DUF4919 domain-containing protein, from Algoriphagus (the sequence may be one domain of it)

Target sequence: MKLKNLLFLLWFISIGLSSPLLAQNFSYEQEFEEYLSRSEDPQSEFFYENLLLRFNQGDTTLNSRDILHLLIGFTQKEEFKPYEYFRKERDIYSLVEDNQYEKALNAADSLLAKVPVSQQTILSKAAALYYLEMKDESGLEIWKFNKIMEAMAWSGDGTSPETAFFALGPADGQNFIQLFLGQSIGTMGSGSDKYGNFVDILEMVFIDETGQQKAAPVYFQIEHASKTLEEMLKGIDN

Starting nanobody, with both chains numbered sequentially: QVQLQESGGGLVQAGGSLRLSCAASGSSISNEIVGWYRQAPGKQREFVAISIGGFMRYAGSVKGRFTISRDNAKNTVYLQMNSLEPEDTAVYYCNVDINGKDYWGQGTQVTVSA

The predicted pose of the binder on its target:
Amino acid sequence: MKLKNLLFLLWFISIGLSSPLLAQNFSYEQEFEEYLSRSEDPQSEFFYENLLLRFNQGDTTLNSRDILHLLIGFTQKEEFKPYEYFRKERDIYSLVEDNQYEKALNAADSLLAKVPVSQQTILSKAAALYYLEMKDESGLEIWKFNKIMEAMAWSGDGTSPETAFFALGPADGQNFIQLFLGQSIGTMGSGSDKYGNFVDILEMVFIDETGQQKAAPVYFQIEHASKTLEEMLKGIDN
Amino acid sequence: QVQLQESGGGLVQAGGSLRLSCAASGSSISNEIVGWYRQAPGKQREFVAISIGGFMRYAGSVKGRFTISRDNAKNTVYLQMNSLEPEDTAVYYCNVDINGKDYWGQGTQVTVSA
Repeated sequence: MKLKNLLFLLWFISIGLSSPLLAQNFSYEQEFEEYLSRSEDPQSEFFYENLLLRFNQGDTTLNSRDILHLLIGFTQKEEFKPYEYFRKERDIYSLVEDNQYEKALNAADSLLAKVPVSQQTILSKAAALYYLEMKDESGLEIWKFNKIMEAMAWSGDGTSPETAFFALGPADGQNFIQLFLGQSIGTMGSGSDKYGNFVDILEMVFIDETGQQKAAPVYFQIEHASKTLEEMLKGIDN
Repeated sequence: QVQLQESGGGLVQAGGSLRLSCAASGSSISNEIVGWYRQAPGKQREFVAISIGGFMRYAGSVKGRFTISRDNAKNTVYLQMNSLEPEDTAVYYCNVDINGKDYWGQGTQVTVSA
């Protein structure tokens, strides 16, 4: 992801204008299934297991397109349950808050073995590693988090349902605004794009150049996550 | 290559407040490890505050009085210093750690008079 594109988005939001349409790097409706197919093909350069190995090793030749294939590939893994991790993620976060860094690291490693792209868990692991004097390993986890954020920013412009940023689940869009853009979230809602794909709509709250508080909707594509919620609810005979 | 420029230091009476800024250029420091250190004359540089992964930690001598924060849109890190004491007199340095490599600013002088 180019920092220029992110700064450009923030600049447009800060002056109260809708961002102009940028050249689209990824179209969910047109390309999600192609990305998924490549991620499942052992002969593809985008084969999930190969991308995951390179990601875990900090391979700096990975670009945003590669990381987006990794994220999309994860949506078909049995462990992709974006509405079920939040308790474990919060527990690990609490261990870091309580200075229990060895316990936090062990719990983070256990969760990341199943959910290698859990954004909050990656950050919790980075903090634990730093205080355990494993600074190179901590830097790797920060790098991983930033690569996921950059891939999300590369995937869209977030200014409409049809150009929404790709996100694995609702928490990932919230992290993008709060931890990557450094802004507050106001109201949270949902809607659909013109193809019927489910999108999250998060109100980003910021202070513009004139010192005035402003808000703008930011759109995140989470159709794949919404399907997992539907399946979970169908499994419950209530 | 990241370049860091601190500002906001100066002379203040005990009990007063200052806000230090550290503007980064050359690269984004969003979500990178950022910190503040200080060095009084004749003493070793000492830890003041750090932010890593959204978790903040403070030296015991400043906890409750100082707050580290950042504004990623401005690529800037802050240290809000309240209830200043003469013992806080030092040169304050901002630090960014990117992949295990430390970057430092040139420092800004804070002097707290009785």

Structures and outcomes here are all computed, none measured: each verdict on binding is a prediction that rests on a modelled interface.

## Trial 1: CDR2 and CDR3

The first trial makes three substitutions in the starting design: I50->L + I52->F in CDR2, and D97->M in CDR3. I50 lies against the target's Y130. I52 covers the target's A127, Y130 and Y131. D97 only grazes the target's Y130 and K135.

Predicted affinity decreases, so the starting design remains the running best. The model gives no reliable placement for the three new side chains, which leaves their contacts unknown. One possible factor is charge: D97->M removes an acid close to the target's basic K135. The three changes come together, though, and none can be blamed alone.

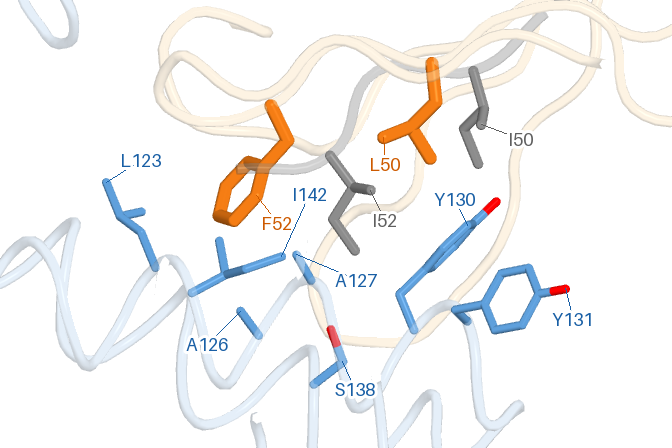
Close-up of I50->L and I52->F, with the old side chains gray, the new ones orange and the target's residues blue, among them A127, Y130 and Y131. Throughout, dashed lines are the polar contacts of just the one model drawn; the text goes by what most predictions agree on, which may be fewer bonds.

## Trial 2: one substitution in each CDR

Here S30->M (CDR1), G53->P (CDR2) and N99->Y (CDR3) are made together. All three old residues have weak contacts: S30 brushes the target's N146 and F180, G53 the target's L123, and N99 the target's D136, G139 and W143.

This is a better predicted binder, and all three substitutions are carried forward. M30 now lies on the target's F180, and its backbone hydrogen-bonds to N146. P53 rests on the target's L123 and I142, while Y99 covers G139, L140 and W143. The backbone of G54, itself unchanged, gains a hydrogen bond to the target's Y93. The likely reason is that small or polar side chains have given way to larger, less polar surface facing a largely greasy site. How much each substitution contributes is not resolved.

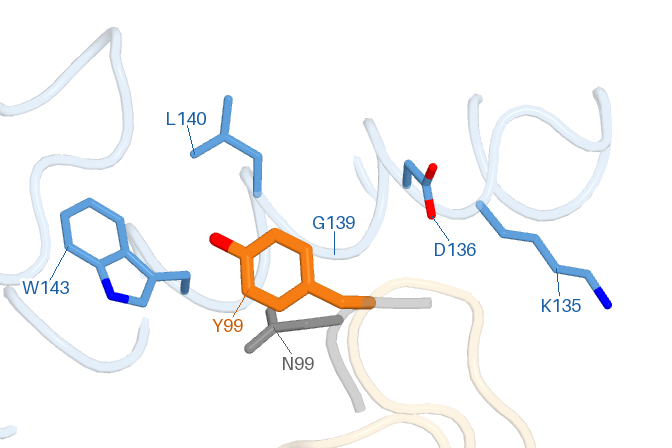
Close-up of N99->Y, with the target's G139, L140 and W143 among the residues drawn.

## Trial 3: CDR1 and CDR3

N31->G + G100->R is tried on the running best. N31 packs against the target's F145 and hydrogen-bonds to its N146. G100 makes only slight contact with the target's K135 and D136.

Predicted affinity increases again, and both substitutions join the running best. G31 keeps a hydrogen bond to the target's N146 through its backbone, but R100 finds no lasting contact. Nearby, P53 exchanges the target's I142 for F145, and F55 exchanges E97 for L123. R57 loses its hydrogen bond to the target's N99. The gain may come from P53 and F55 settling on greasier neighbors, but the contacts don't show which substitution is responsible.

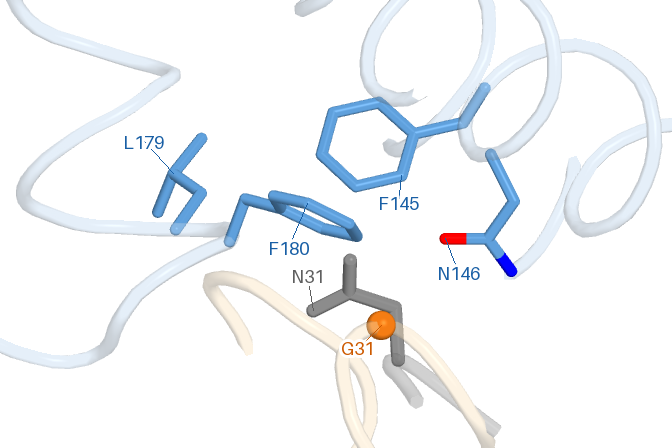
Close-up of N31->G, with the target's F145, N146, L179 and F180.

## Trial 4: all three CDRs

The substitutions are I33->Q + F55->L + Y99->F. I33 packs on the target's Y130 and I142. F55 sits among the target's Y93, V96, L123, S124 and A127, and Y99 lies on G139, L140 and W143.

The result is a far poorer predicted binder, and the running best stands. None of the new side chains is placed with confidence. I33->Q puts a polar group where a greasy one had been, which may hurt. F55->L and Y99->F are milder changes, yet their separate effects are hidden within the set.

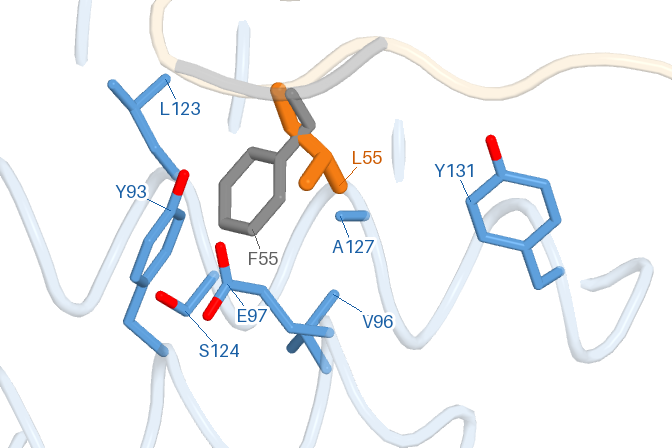
Close-up of F55->L, with the target's Y93, V96, L123, S124 and A127 among the residues drawn.

## Trial 5: two positions in CDR1

G31->Q + I33->G shifts side-chain bulk from one CDR1 position to the other. G31 offers the target's N146 a backbone hydrogen bond, and I33 packs on the target's Y130 and I142.

Predicted affinity falls sharply, and neither substitution is kept. Q31 actually adds contacts: it retains the backbone hydrogen bond to N146, packs on the target's F180, and its side chain hydrogen-bonds to the backbone of L179 and F180. G33, by contrast, scarcely reaches I142. Elsewhere, R57 packs on the target's E97, while N95 and D97 both engage K135. M30 comes away from F180, and G54 loses its hydrogen bond to Y93. The pattern suggests that added polar contacts don't make up for the greasy surface lost with I33.

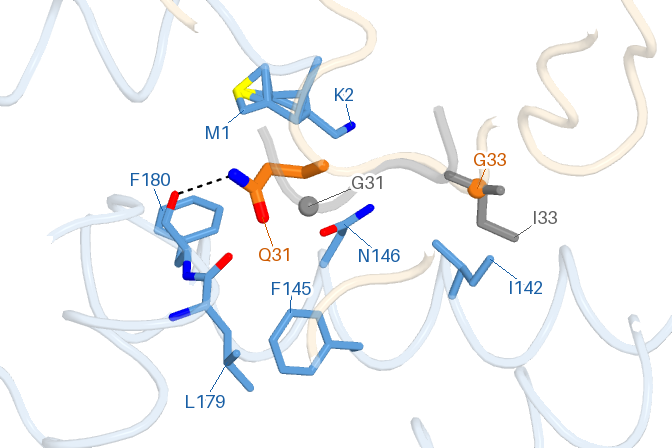
Close-up of G31->Q and I33->G, with the target's I142, F145, N146, L179 and F180 among the residues drawn.

## Trial 6: CDR1 and CDR3

M30->I + Y99->D comes next. M30 packs on the target's L6 and F180, and Y99 on G139, L140 and W143.

This pair makes a far poorer predicted binder, so the running best is unchanged. I30 still covers the target's F180 but no longer L6. D99 has no stable contact with the target, although the neighboring R100 now packs on G139. The larger loss is at position 99, where a small charged group replaces a broad aromatic one, and that probably matters. The pair still leaves the effect of M30->I open.

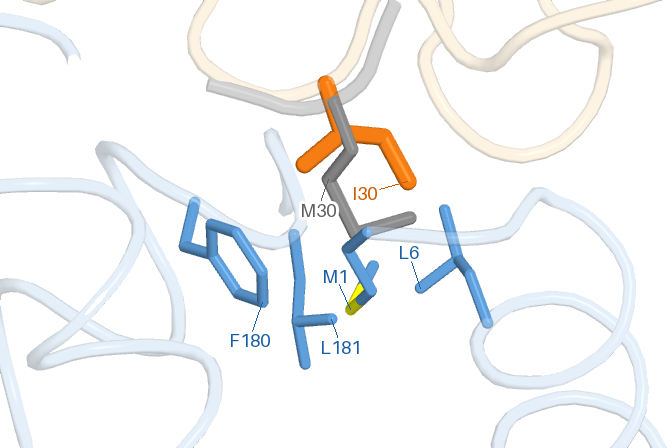
Close-up of M30->I, with the target's L6 and F180 among the residues drawn.

## Trial 7: CDR2 and CDR3

P53->A + Y99->R changes two residues that both rest on the target. P53 touches the target's L123 and F145; Y99 covers G139, L140 and W143.

Predicted affinity drops by a large margin, and both substitutions are dropped. Neither new residue has a dependable modelled position. Alanine offers less surface than proline, and arginine brings charge in place of an aromatic ring, so either could contribute.

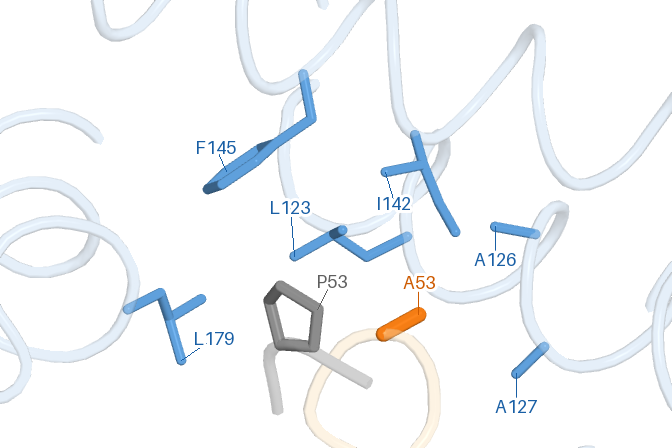
Close-up of P53->A, with the target's L123, F145 and L179 among the residues drawn.

## Trial 8: all three CDRs

E32->H + F55->I + Y99->T is tested. E32 only skims the target's I142 and N146. F55 packs on Y93, V96, L123, S124 and A127, and Y99 on G139, L140 and W143.

Again the variant is a far poorer predicted binder, and the running best carries on as it was. The new contacts can't be read from the model with any confidence. Two aromatic rings disappear at once, a plausible reason for the fall, but E32->H can't be ruled out as a contributor.

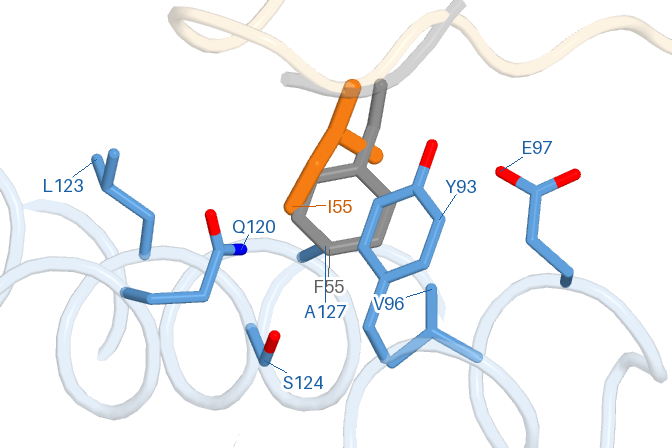
Close-up of F55->I, with the target's Y93, V96, L123, S124 and A127 among the residues drawn.

## Trial 9: CDR1 and CDR2

The pair is G31->T + F55->Y. G31 supplies the backbone hydrogen bond to the target's N146, while F55 keeps its place against Y93, V96, L123, S124 and A127.

The computed outcome is much worse, and neither substitution is adopted. Both new residues lack a trustworthy placement. F55->Y keeps the ring but adds a polar hydroxyl, which may be unwelcome among mostly greasy neighbors. G31->T could equally be at fault.

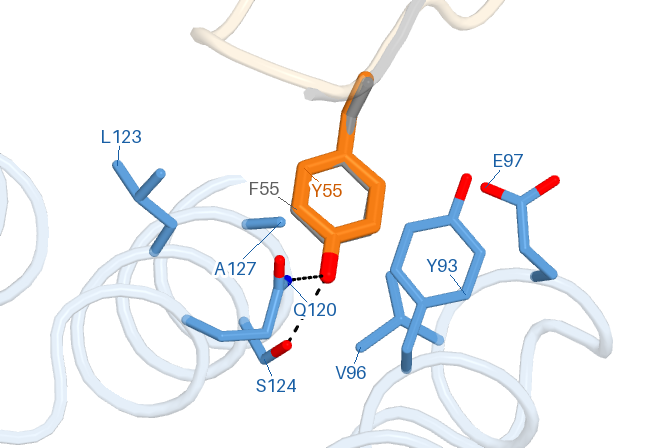
Close-up of F55->Y, with the target's Y93, V96, L123, S124 and A127 among the residues drawn.

## Trial 10: two positions in CDR2

G54->Y + R57->Y introduces two aromatic residues. The backbone of G54 hydrogen-bonds to the target's Y93, and R57 packs on the target's Y131.

Predicted affinity decreases greatly, leaving the running best in place. The pose of the variant is too uncertain to show what either tyrosine touches. Sheer size at position 54, where glycine has no side chain at all, is a possible cause, though the trial doesn't separate the two changes.

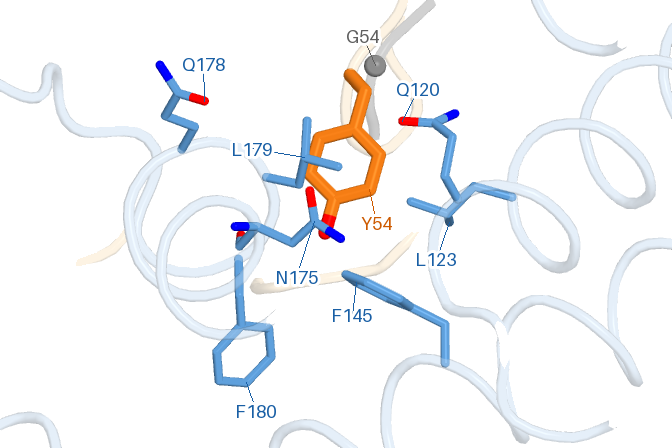
Close-up of G54->Y, with the variant laid onto the earlier design's pose and the target's L123, F145, L179 and F180 among the residues drawn.

## Trial 11: all three CDRs

M30->S + R57->V + Y99->N go in together. M30 packs on the target's L6 and F180, R57 on Y131, and Y99 on G139, L140 and W143.

The variant is a far poorer predicted binder, and none of the three is retained. S30 stays on the target's F180 and its side chain hydrogen-bonds to that residue's backbone. V57 still packs on Y131. N99, however, is left with a faint touch on W143. The clearest loss is thus at position 99, where a small polar group stands in for an aromatic one, and this is the likeliest source of the drop.

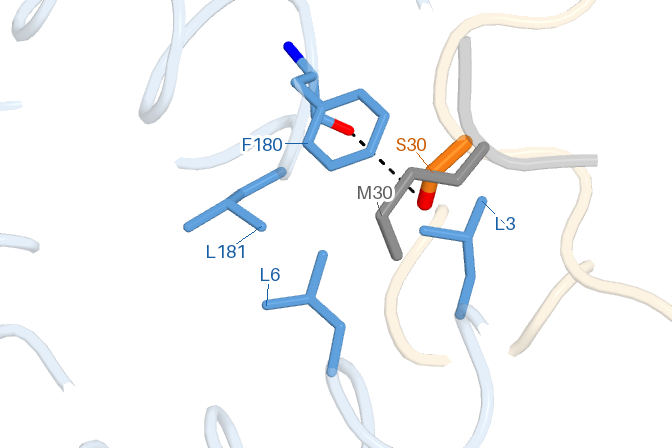
Close-up of M30->S, with the target's L6 and F180 among the residues drawn.

## Trial 12: two positions in CDR2

P53->L + F55->R is the next pair. P53 packs on the target's L123 and F145, and F55 on Y93, V96, L123, S124 and A127.

Predicted affinity falls steeply, and the running best holds. No reliable contacts can be assigned to either new side chain. F55->R brings a positive charge to a mostly greasy patch, a reasonable suspect, while the part played by P53->L remains unknown.

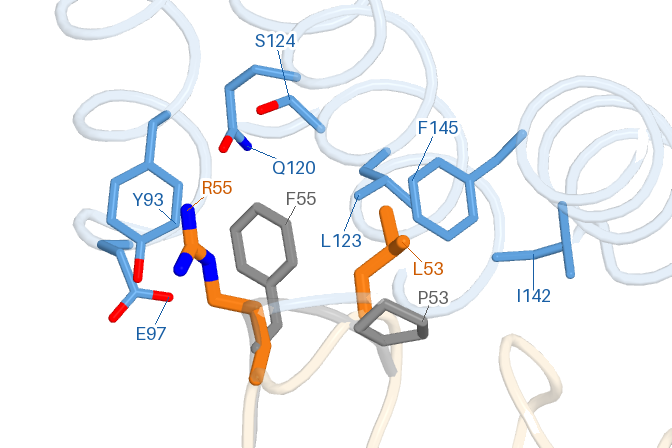
Close-up of P53->L and F55->R, with the variant laid onto the earlier design's pose and the target's Y93, L123, S124 and F145 among the residues drawn.

## Trial 13: CDR2 alone

R57->L is made by itself. R57 packs on the target's Y131.

This single substitution gives a better predicted binder, and L57 enters the running best. L57 packs on the target's A127 and Y130 as well as Y131. Around it, F47 in the framework gains Y130, and I52 gains A126 and I142 but gives up Y130. I33 also leaves Y130, and G54 loses its hydrogen bond to Y93. An uncharged, greasy side chain probably suits this surface better than a charged one.

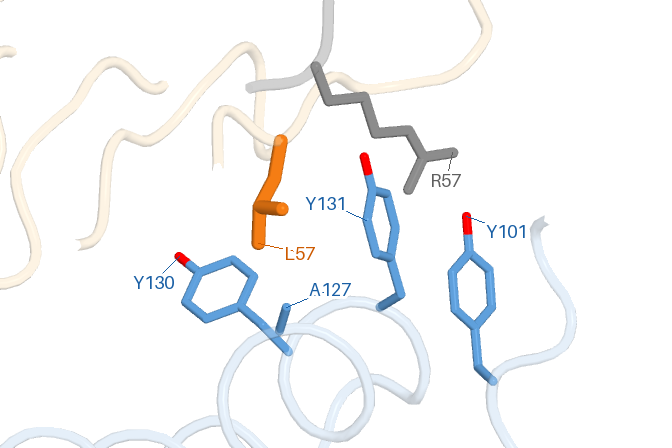
Close-up of R57->L, with the target's Y101, A127, Y130 and Y131.

## Trial 14: CDR2 alone

Y58->M is tried next to the new L57. The backbone of Y58 hydrogen-bonds to the target's Y131.

The substitution makes a far poorer predicted binder and is set aside. M58 holds no lasting contact with the target. I33 and I52 return to the target's Y130, while F47 leaves it and I52 loses A126 and I142. Losing the aromatic ring may disturb this part of the interface, since the changes spread beyond position 58.

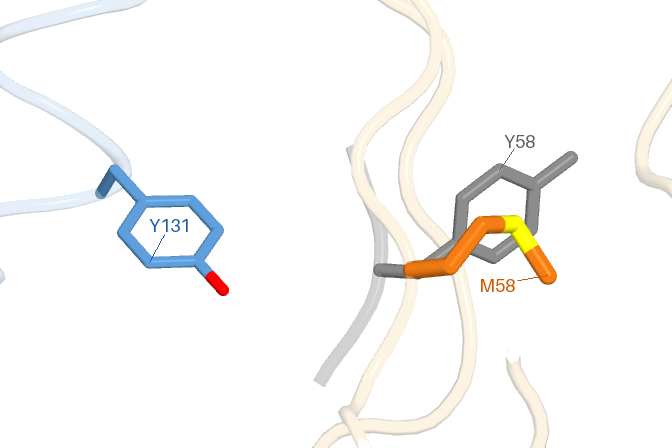
Close-up of Y58->M, with the target's Y131.

## Trial 15: the same CDR2 position

Y58->F starts from the same running best, in which the backbone of Y58 bonds to the target's Y131.

Predicted affinity is essentially unchanged, and Y58 is kept. F58 preserves the backbone hydrogen bond to Y131, and F47 now packs on Y131 too. The hydroxyl of Y58 therefore seems dispensable, whereas the ring shared by both residues may be what counts.

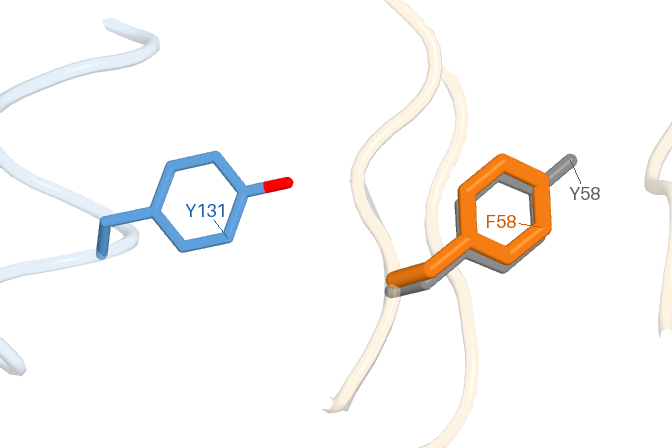
Close-up of Y58->F, with the target's Y131.

## Trial 16: CDR3 alone

Y99->N is now made on its own. In the running best, Y99 packs on the target's G58, T60, G139, L140 and W143.

The predicted loss of affinity is large, and Y99 stays. N99 barely meets the target's W143. R100 picks up G139 and L140, and I52 regains Y130, but F47 loses Y130, I52 loses A126 and L57 loses A127. With nothing else altered, the drop belongs to this substitution, and the likely reason is the loss of a large aromatic surface.

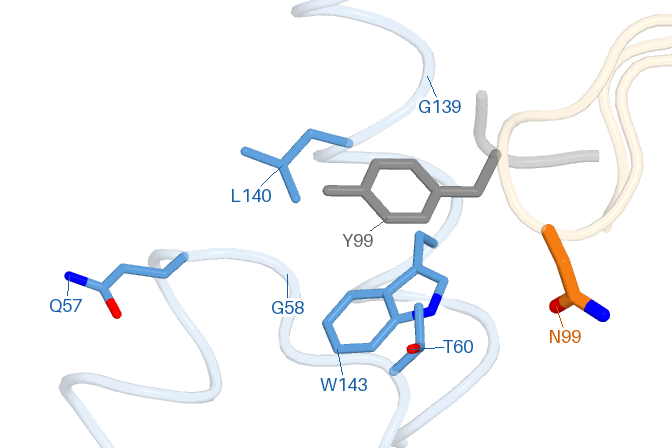
Close-up of Y99->N, with the target's G58, T60, G139, L140 and W143 among the residues drawn.

## Trial 17: CDR2 alone

P53->I replaces one nonpolar residue with another. P53 packs on the target's L123, F145 and L179.

It is a far poorer predicted binder, and P53 remains. The model doesn't place I53 reliably, so the contacts don't explain the result. Since isoleucine is also greasy, greasiness alone is evidently not enough here.

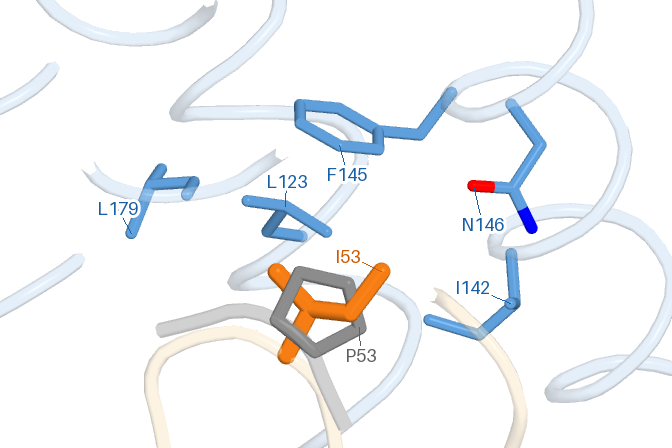
Close-up of P53->I, with the target's L123, F145 and L179 among the residues drawn.

## The overall best

The overall best is the design from trial 13, which carries S30->M, N31->G, G53->P, R57->L, N99->Y and G100->R. It is a far better predicted binder than the starting design, and its modelled interface is confident.

Final nanobody sequence: QVQLQESGGGLVQAGGSLRLSCAASGSSIMGEIVGWYRQAPGKQREFVAISIPGFMLYAGSVKGRFTISRDNAKNTVYLQMNSLEPEDTAVYYCNVDIYRKDYWGQGTQVTVSA

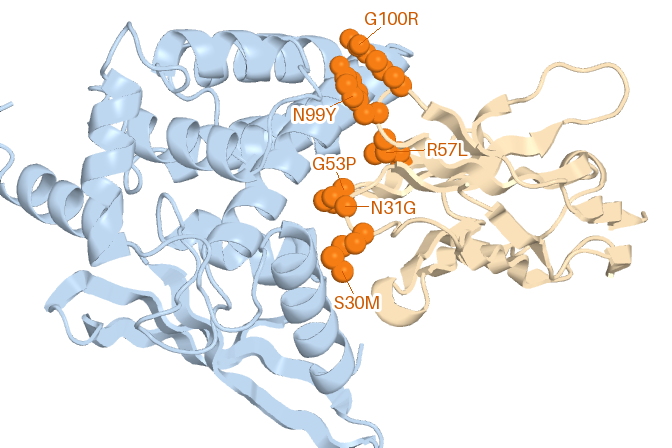
The whole final complex, with the target pale blue, the binder pale orange and the side chains that differ from the start shown as orange spheres.

## What this target wants from a binder

The predictions favor a largely greasy, aromatic surface, with CDR2 at its center. The firmest lessons come from single substitutions. Position 99 wants tyrosine, which spreads over the target's G139, L140 and W143; asparagine is costly there. Position 53 wants proline, and even isoleucine fails. Position 57 prefers leucine to arginine, against the target's A127, Y130 and Y131. Position 58 accepts tyrosine or phenylalanine but not methionine.

Other lessons are less certain because the substitutions came in groups. F55 fills a mostly greasy patch formed by the target's Y93, V96, L123, S124 and A127, and every set that replaced it did far worse. I33 is best left greasy, and G31 and G54 are best left as glycine. M30 suits the target's F180, but its replacements were never tested alone.

Near the target's basic K135, the acids D97 and D102 look worth keeping: D102 forms a modelled salt bridge with it, though that residue was never varied. Overall, the predictions favor avoiding polar or charged replacements at the greasy contacts, and they warn that a substitution that adds hydrogen bonds can still come with a much poorer predicted binder.